The site considered here, on the Mth938-like domain-containing protein from Thiofilum, posed a mixed chemical problem. Greasy side chains (Ile67, Leu108, Leu109, Met97 and Met111) lay among charged ones, with Arg104 and Arg114 carrying positive charge and Glu66, Glu95 and Glu112 negative charge. Stretches of backbone around Val65 and from Leu110 to Arg114 were also open to hydrogen bonding. A binder therefore had to fill hydrophobic ground, pair charges with the correct sign and satisfy exposed polar backbone, all within one surface. The structures and the effects on binding described here were inferred by computation; none was observed by experiment.

The target sequence was: MKFSEALLDSTYRITGYDAQTLKVNGQVFEQSILLTAQSLEQPWSTKTFRDWGVSDITPLLQLKVEILLIGSGYRYQPLAPELYQLLVEHKQGFEVMDTAAACRTFNLLLMEARSVAAALFIN

The binder was an antibody Fv. The prefixes VH and VL mark its residues, each chain being numbered sequentially from its first residue; residues without a prefix belong to the target.

The starting sequences, which served as the first template, were: VH: QVQLVESGPEMRKPGESLKISCKTSGYKLKYYRIAWVRQLPGKGLQWMGIINAGDGITRYHPSVQGHVTMSTDSSLTTAYLQWSSLKASDTGIYYCARPIPSIIIDSGLQSWGQGTLVTVSS VL: DIQLTQSPDSLAVSLGERATINCKSSQSLYDEDFDKNLLAWYQHKSGQPPKLLFFWASFRASGVSDRFSGSGSGTDFTLTIDNLQAEDVALYYCQHYFGRNKNFGQGTKLEIK

Modelled complex:
């Protein structure tokens, strides 16, 4: 799947996704990423979305972003109830969606000058 | 209930600088964003761009990229639109506007300032 | 870049009648992930700032009369004003939020016949 590019200088943009890889500024990634307009990290190594726990999500609450996008992988998977509740209690604006949708939404929100982070699982 | 109050009418000559303002009142949001929209004589509305006051990120329409600068003050209560060198073709009305709050997928400008008339002539 | 073309450019309608304004986009404005069309309608009366009428094509903004309705999807959108009143004399604009530049249509002038 190829996404429309936002022309943003010195920023990360998602340029492709399939169930095995994610492309950011043309560079290929095979593991989950944490992405903002200005940063790219891989804090979850080989952990799957299903194995995501409180210790994995707690650092995201310290990101000062308006919107947190969570891409659950190739197919939509709901956020575990304890993680969902943590985000709600923190009053974090967030959406959980399949990763293709999260990629499209991330690029769109960047064009809006929105403050957004995306936690993207590939499969 | 955000109110946007713009600075008053301005008259300038070509080549002069100008900075107009848009002051917010009421509730101040952490992720405060202001769009600028202009109407040139005999033309419709034109979106010029948007600034996020929280991080200073701007997006400019290509037709004004490099010609205007959007900024905010340190108190995050006032947005500015600035020209370093005005052209006669800049004559028009300049509106600031705030996107619909509390939605993820944006689709409109809910609150508008009253407009600033900018006249650039010899 | 997405362009919006409104039709007609100007329209004269008798008081109490229905006014219909169309907006056509060069590309679809439908966002499949949120099931929304990223299109807004505005009323711009002389001497006043623009007023938001609809967002997401058909969602009524606060304070907008139920005589107004927004409809359409994809590339074709319609603003309808029923029971036309004198205060509805204005310029009407569509604007898209699907892409980099948030272009307005060229506007439609509505007058009383």
């Amino acid at each position: 799947m190829k996404f429309s590019e936002a022309l943003l200088d010195s920023t990360y943009r998602i340029t492709g996704y399939d169930a095995q890889t994610l492309k950011v500024n043309g560079q290929v990634f095979e593991q989950s990423i944490l992405l903002t307009a200005q940063s790219l990290e891989q804090p979850w190594s080989t952990k799957t979305f299903r194995d995501w726990g409180v210790s994995d999500i707690t650092p995201l609450l310290q990101l000062k972003v308006e919107i947190l996008l969570i891409g659950s992988g190739y197919r939509y998977q709901p956020l575990a109830p304890e993680l969902y509740q943590l985000l709600v209690e923190h009053k974090q604006g967030f959406e959980v969606m399949d990763t293709a949708a999260a990629c499209r939404t991330f690029n769109l929100l960047l064009m809006e000058a929105r403050s957004v982070a995306a936690a993207l699982f590939i499969n | 209930q955000v109110q946007l109050v713009e600075s008053g009418p301005e008259m300038r000559k070509p080549g002069e600088s100008l900075k107009i303002s848009c002051k917010t009142s009421g509730y101040k949001l952490k992720y405060y964003r202001i769009a600028w929209v202009r109407q040139l004589p005999g033309k419709g509305l034109q979106w010029m761009g948007i600034i996020n006051a929280g991080d200073g990120i701007t997006r400019y329409h290509p037709s004004v990229q490099g010609h205007v600068t959007m900024s905010t003050d340190s108190s995050l209560t006032t947005a500015y639109l600035q020209w370093s060198s005005l052209k006669a073709s800049d004559t028009g009305i300049y509106y600031c506007a705030r996107p619909i709050p509390s939605i993820i997928i944006d689709s409109g400008l809910q609150s508008w300032g009253q407009g600033t008339l900018v006249t650039v002539s010899s | 870049d997405i362009q919006l073309t409104q039709s007609p450019d100007s329209l004269a309608v008798s008081l109490g009648e229905r006014a219909t304004i169309n907006c056509k986009s060069s590309q679809s404005l439908y966002d499949e992930d949120f099931d929304k069309n990223l299109l807004a309608w505005y009323q711009h009366k002389s001497g006043q700032p623009p007023k938001l009428l609809f967002f997401w094509a058909s969602f009524r903004a606060s304070g907008v009369s139920d005589r107004f309705s927004g409809s359409g999807s994809g590339t074709d959108f319609t603003l309808t004003i029923d029971n036309l009143q004198a205060e509805d004399v204005a310029l009407y604009y569509c604007q898209h939020y699907f892409g980099r530049n948030k272009n307005f249509g060229q506007g439609t002038k509505l007058e009383i016949k």

In the modelled starting complex, VH residues 31, 33, 52 and 59 hydrogen-bonded through their side chains to target backbone. VH Ile104 sat against Ile67, Glu95 and Leu109, while VL Glu32 and VL Asp33 formed salt bridges with Arg104, and VL Lys102 formed one with Glu112.

The first mutant carried VH Arg33Lys, in CDR-H1. The modelled interface deteriorated sharply, and the template was kept. VH Arg33 had hydrogen-bonded to the backbone of Glu112 and lain along Arg114, despite the like charge; Lys33 could not be placed with confidence. Because lysine keeps the positive charge, the loss probably reflected the arginine's larger, flatter head group, which can form several hydrogen bonds.

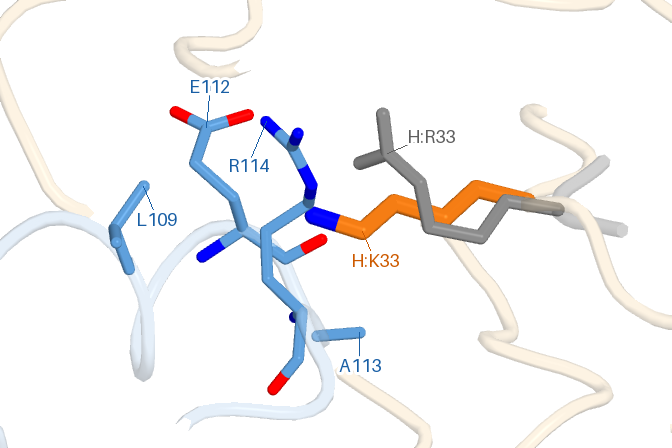
VH Arg33Lys laid onto the template's pose, with the original side chain in gray, the new one in orange and target residues Leu109, Glu112, Ala113 and Arg114 in blue. The close-ups each come from a single predicted structure, whose polar contacts are dashed; a bond that most other predictions lack is treated as absent in the text.

VL Asp33Asn, in CDR-L1, was examined next. It too caused a sharp deterioration of the modelled interface, leaving the template unchanged. VL Asp33 had touched Ala101 and formed a salt bridge with Arg104, whereas Asn33 had no reliable modelled position. Asparagine is close to aspartate in size but neutral, so the missing charge was the likely cause.

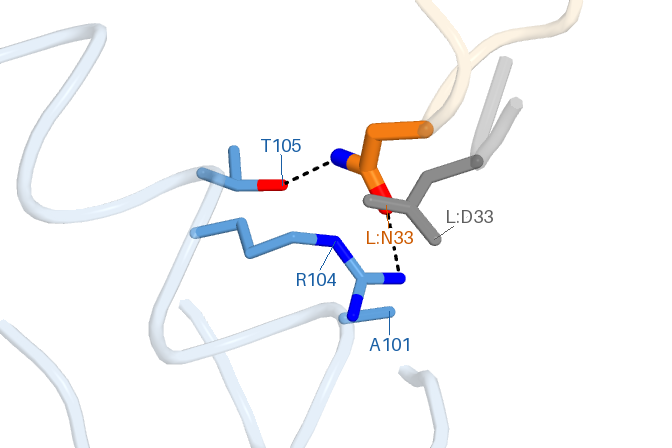
VL Asp33Asn beside target residues Ala101, Arg104 and Thr105.

The third mutant combined VH Asn52Lys, in CDR-H2, with VL Gly99Asn, in CDR-L3. Its modelled interface was far poorer than the template's, and neither mutation was retained. VH Asn52 had hydrogen-bonded to the backbone of Ala113 and rested against that residue; VL Gly99 had made only slight contact with Leu108 and Met111. Neither replacement was confidently placed. A long, charged lysine may have suited the Ala113 position less well than a compact amide, but the pair did not separate the two effects.

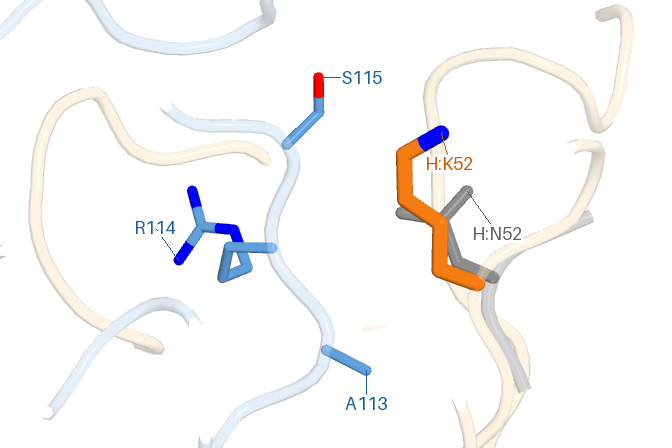
VH Asn52Lys beside target residues Ala113, Arg114 and Ser115.

VL Asp33Pro + VL Gly99Arg followed, both in the light chain. The modelled interface deteriorated, though less severely than in the preceding mutants, and the template stood. Proline cannot supply the negative charge that had faced Arg104, which offers one plausible reason. Arg99 replaced a glycine with little contact of its own, and as neither new residue had a dependable pose, its share remained unknown.

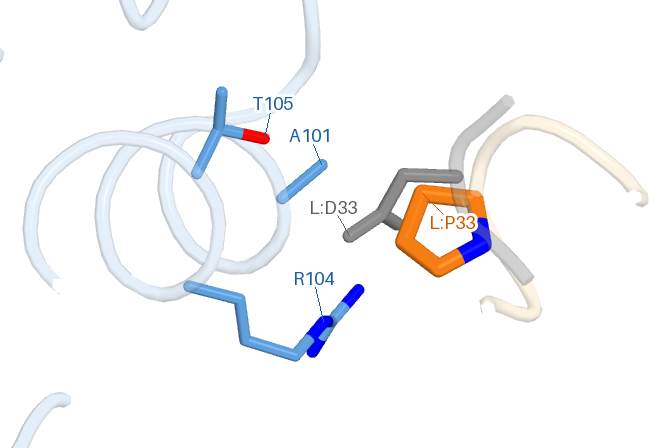
VL Asp33Pro laid onto the template's pose, with target residues Ala101, Arg104 and Thr105.

VH Arg33Lys then reappeared, joined by VL Glu32Asp. Again the modelled interface deteriorated sharply, and the template was not replaced. VL Glu32 had formed a salt bridge with Arg104; aspartate preserves the charge on a shorter side chain. Neither new residue was placed confidently. Since VH Arg33Lys had been similarly damaging alone, the result said little about VL Glu32Asp.

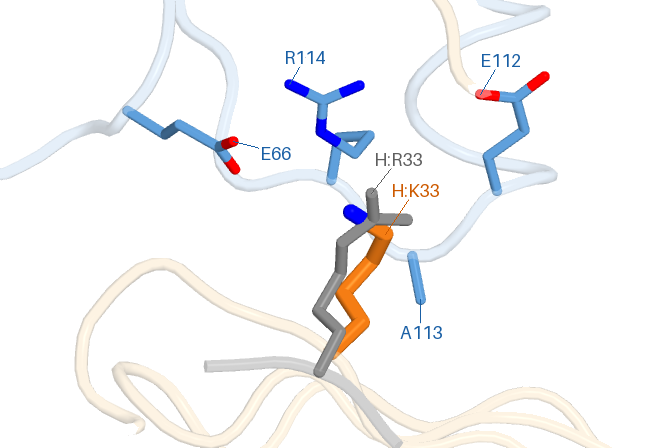
VH Arg33Lys, from the mutant also carrying VL Glu32Asp, beside target residues Glu66, Glu112, Ala113 and Arg114.

VL Asp33Glu tested the same charge on a longer side chain. The modelled interface became much worse, so Asp33 remained in the template. The contacts of the original aspartate with Ala101 and Arg104 were not confidently reproduced. With charge conserved, the extra length was the probable difficulty.

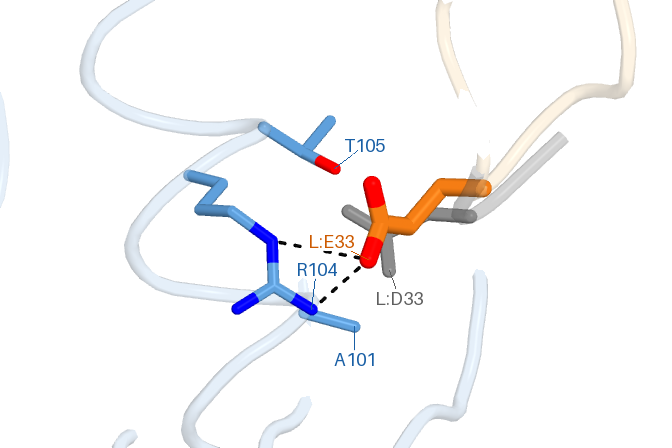
VL Asp33Glu beside target residues Ala101, Arg104 and Thr105.

VH Tyr31Phe removed a single hydroxyl group in CDR-H1. The modelled interface improved, and the mutation was carried forward into a new template. VH Tyr31 had hydrogen-bonded to the backbone of Val65 while lying against Val65, Glu66 and Ser115. Phe31 gave up that bond but kept all three neighbours and added Lys64; elsewhere, VH Ile105 gained contact with Leu108. The aromatic contact apparently mattered more here than the hydroxyl.

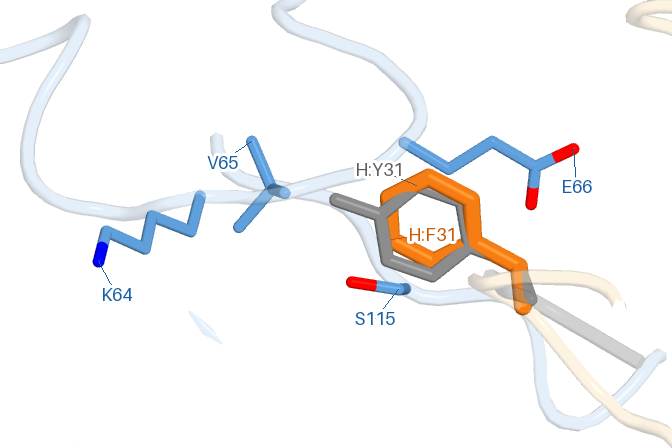
VH Tyr31Phe beside target residues Lys64, Val65, Glu66 and Ser115.

On this template, VH Asp55Tyr + VL Asp33Gln were combined. The modelled interface deteriorated sharply, and Phe31 remained the only accepted change. VH Asp55, in CDR-H2, had made just a slight contact with Ser115, whereas VL Asp33 still held its salt bridge with Arg104. Neutral glutamine could not maintain that charge pairing, a likely contribution to the loss, although the effect of Tyr55 was not isolated.

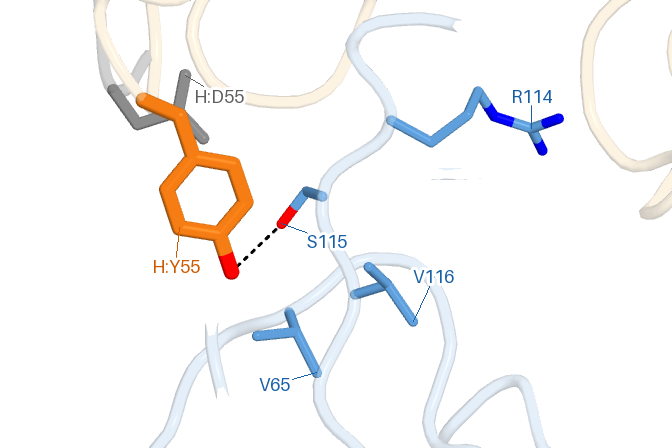
VH Asp55Tyr beside target residues Val65, Arg114, Ser115 and Val116.

The next mutant joined VH Ile104Asn, in CDR-H3, to VL Lys102Asn, in CDR-L3. It too suffered a severe deterioration of the modelled interface and was not adopted. VH Ile104 had occupied the hydrophobic ground at Ile67 and Leu109, also touching Glu95, while its backbone hydrogen-bonded to Arg114. VL Lys102 had paired with Glu112. The double mutant replaced a greasy side chain with a polar one and a charged side chain with a neutral one; either could have been responsible.

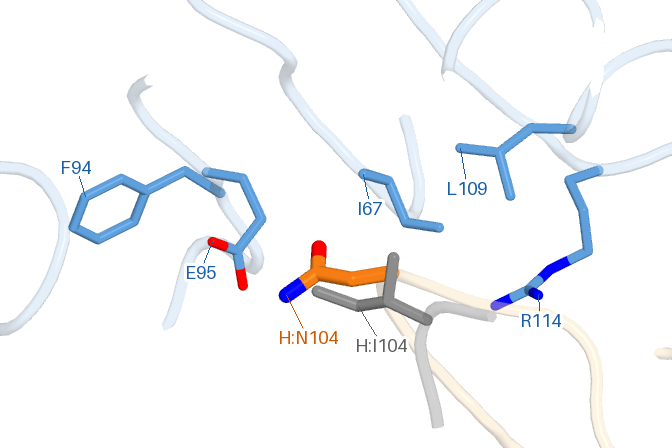
VH Ile104Asn laid onto the template's pose, with target residues Ile67, Phe94, Glu95, Leu109 and Arg114.

VH Ile103Pro + VL Phe34Leu altered CDR-H3 and CDR-L1 together. The modelled interface again deteriorated sharply, and both original residues stayed. The backbone of VH Ile103 had hydrogen-bonded to Arg114, and VL Phe34 had lain against Glu95, Met97 and Thr105. Proline restricts the backbone and lacks its N–H group, which may have disturbed the loop; the part played by Leu34 could not be judged.

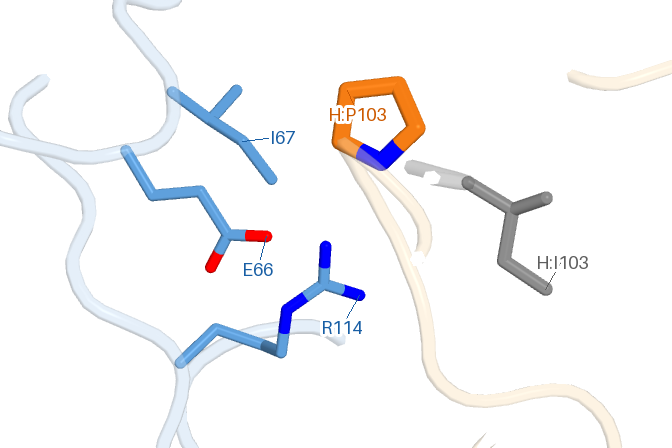
VH Ile103Pro laid onto the template's pose, with target residues Glu66, Ile67 and Arg114.

VH Ile104Trp kept position 104 hydrophobic but greatly enlarged it. The modelled interface was far worse, and the template retained isoleucine. Trp104 had no confident placement against Ile67, Glu95 and Leu109. Its bulk was the simplest explanation, since the nonpolar character had largely been preserved.

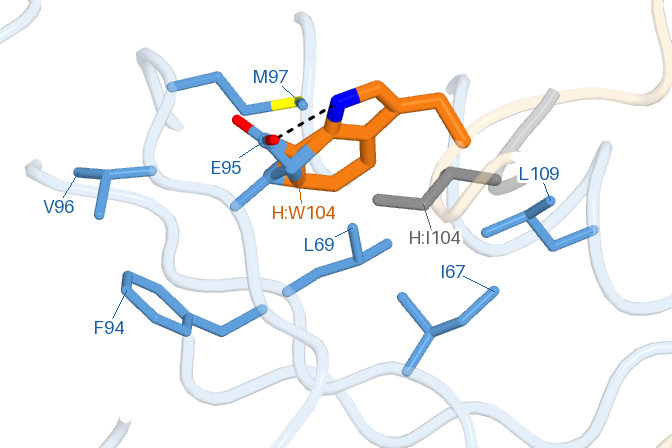
VH Ile104Trp beside target residues Ile67, Leu69, Phe94, Glu95, Val96, Met97 and Leu109.

VH Ile57Leu + VL Phe34His changed CDR-H2 and CDR-L1. The modelled interface improved, and both mutations entered the template alongside VH Phe31. VH Ile57 had touched Ala113; Leu57 reached Ala37 as well. VL His34 lost the contact with Met97 but kept those with Glu95 and Thr105, and added a hydrogen bond to Glu95. VL Leu38 also came to rest against Leu108. The polar histidine probably suited acidic Glu95, yet the gain belonged to the pair and could not be apportioned.

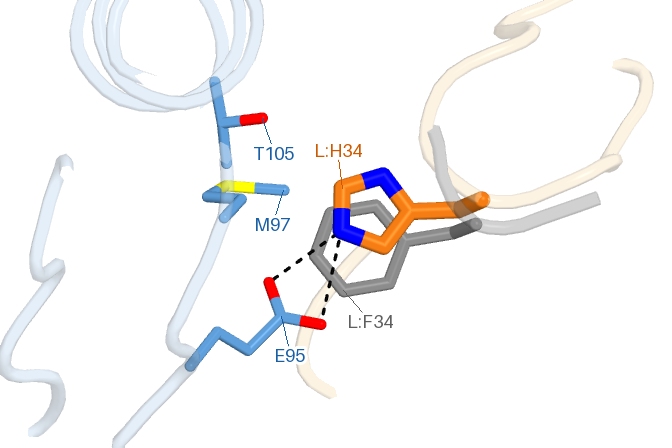
VL Phe34His beside target residues Glu95, Met97 and Thr105.

VH Ile104Leu + VL Tyr30Leu came next. The modelled interface was essentially unchanged, and the template was retained. VH Leu104 kept its contact with Ile67 and its backbone hydrogen bond to Arg114 but lost those with Glu95 and Leu109. VL residue 30 had no steady target contact before or after. Leucine's similar size and greasiness may explain the tolerance.

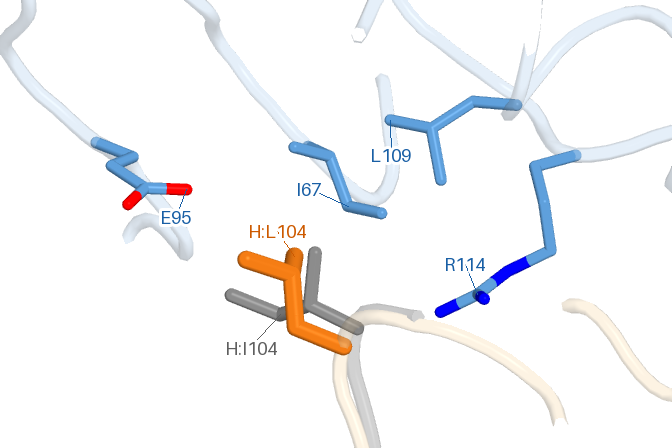
VH Ile104Leu beside target residues Ile67, Glu95, Leu109 and Arg114.

VL His34Gln + VL Lys102Asn affected two polar light-chain contacts. The modelled interface deteriorated sharply, leaving His34 and Lys102 in place. The histidine had hydrogen-bonded to Glu95, and the lysine had paired with Glu112; neither replacement was reliably positioned. Loss of the positive charge facing Glu112 was a plausible factor, but the contribution of Gln34 remained unresolved.

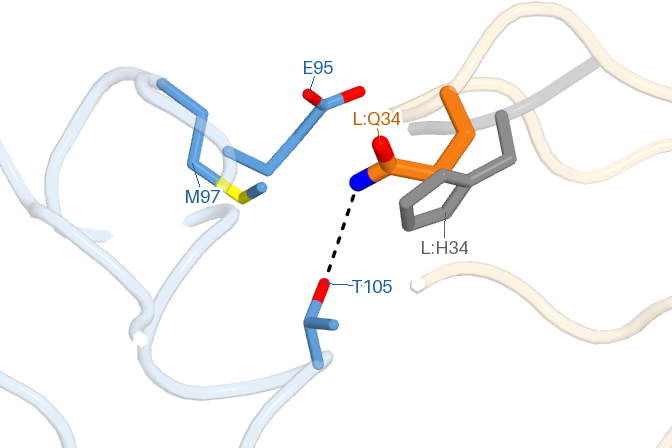
VL His34Gln beside target residues Glu95, Met97 and Thr105.

VH Arg33Asp reversed the charge at position 33. The modelled interface deteriorated sharply, and arginine was kept. An acidic residue might have been expected to favour nearby Arg114, but Asp33 was not confidently placed. Shorter and negatively charged, it was probably a poor substitute for the arginine that had bonded to the backbone of Glu112, itself an acidic residue.

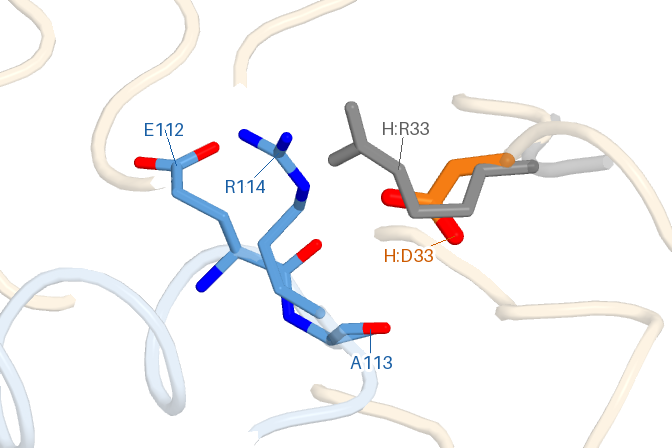
VH Arg33Asp laid onto the template's pose, with target residues Glu112, Ala113 and Arg114.

VH Arg33Lys + VH Ile104Glu paired a familiar mutation with a charged one. The modelled interface was again much worse, and the template did not change. Glu104 put a negative charge where isoleucine had met Ile67, Leu109 and acidic Glu95, an unfavourable setting in principle. Since VH Arg33Lys was damaging alone, however, the separate cost of Glu104 was not established.

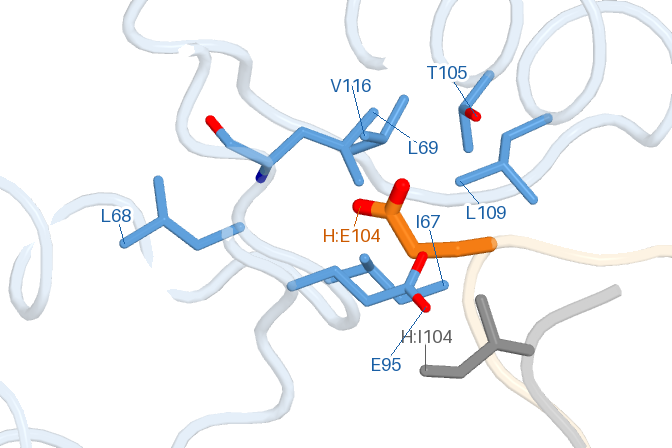
VH Ile104Glu laid onto the template's pose, with target residues Ile67, Leu68, Leu69, Glu95, Thr105, Leu109 and Val116.

Finally, VH Ile104Leu was examined alone. The modelled interface was once more essentially unchanged, and isoleucine stayed. Leu104 retained Ile67 and the backbone hydrogen bond to Arg114, while contacts with Glu95 and Leu109 disappeared, as did the packing of VL His34 on Glu95. These losses had no clear predicted cost, and the contacts did not explain why.

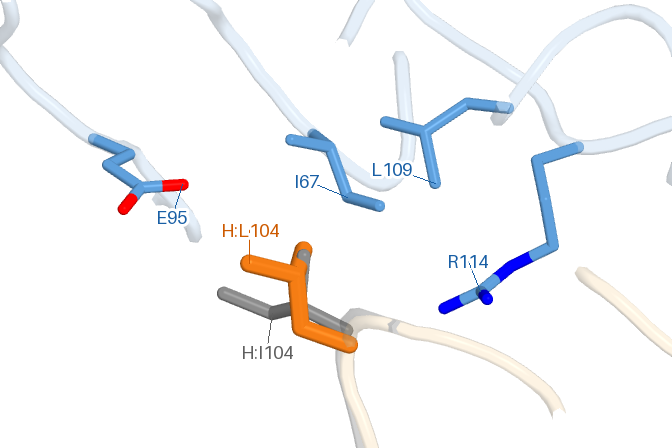
VH Ile104Leu, as the only mutation, beside target residues Ile67, Glu95, Leu109 and Arg114.

The best design was therefore the template carrying VH Tyr31Phe, VH Ile57Leu and VL Phe34His. Its modelled interface was far better than that of the starting design, although confidence in the predicted complex was only moderate.

The final sequences were: VH: QVQLVESGPEMRKPGESLKISCKTSGYKLKFYRIAWVRQLPGKGLQWMGIINAGDGLTRYHPSVQGHVTMSTDSSLTTAYLQWSSLKASDTGIYYCARPIPSIIIDSGLQSWGQGTLVTVSS VL: DIQLTQSPDSLAVSLGERATINCKSSQSLYDEDHDKNLLAWYQHKSGQPPKLLFFWASFRASGVSDRFSGSGSGTDFTLTIDNLQAEDVALYYCQHYFGRNKNFGQGTKLEIK

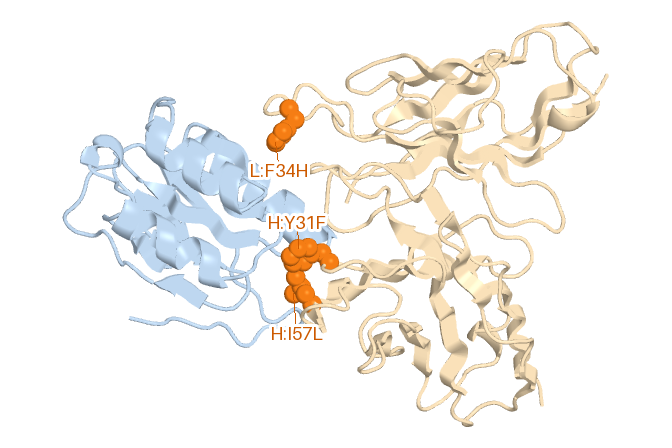
The whole final complex, with the target in pale blue, the binder in pale orange and the side chains that differ from the start shown as orange spheres.

Taken together, the predictions favoured a binder that matched each part of this mixed surface in kind. At VH position 33 they favoured arginine, whose side chain bonded to the backbone of Glu112; neither lysine nor aspartate replaced it. At VL position 33 they favoured aspartate opposite Arg104: the neutral asparagine and the longer glutamate each failed alone, and proline and glutamine fared poorly in combinations. VH position 104 called for a medium-sized aliphatic side chain against Ile67. Isoleucine and leucine were predicted to be equivalent, tryptophan was apparently too large, and the polar or charged alternatives appeared only in unfavourable double mutants.

At VH position 31, an aromatic ring without the hydroxyl was preferred beside Val65, Glu66 and Ser115. Leucine at VH position 57, near Ala37 and Ala113, and histidine at VL position 34, near Glu95, were supported only as a pair. The predictions also favoured keeping VL Lys102 opposite Glu112 and VH Asn52 at the backbone of Ala113, but more tentatively, since their replacements were never tested alone. What to avoid, on this evidence, was the loss or lengthening of the acidic group facing Arg104, the replacement of VH Arg33, and excess bulk at VH position 104.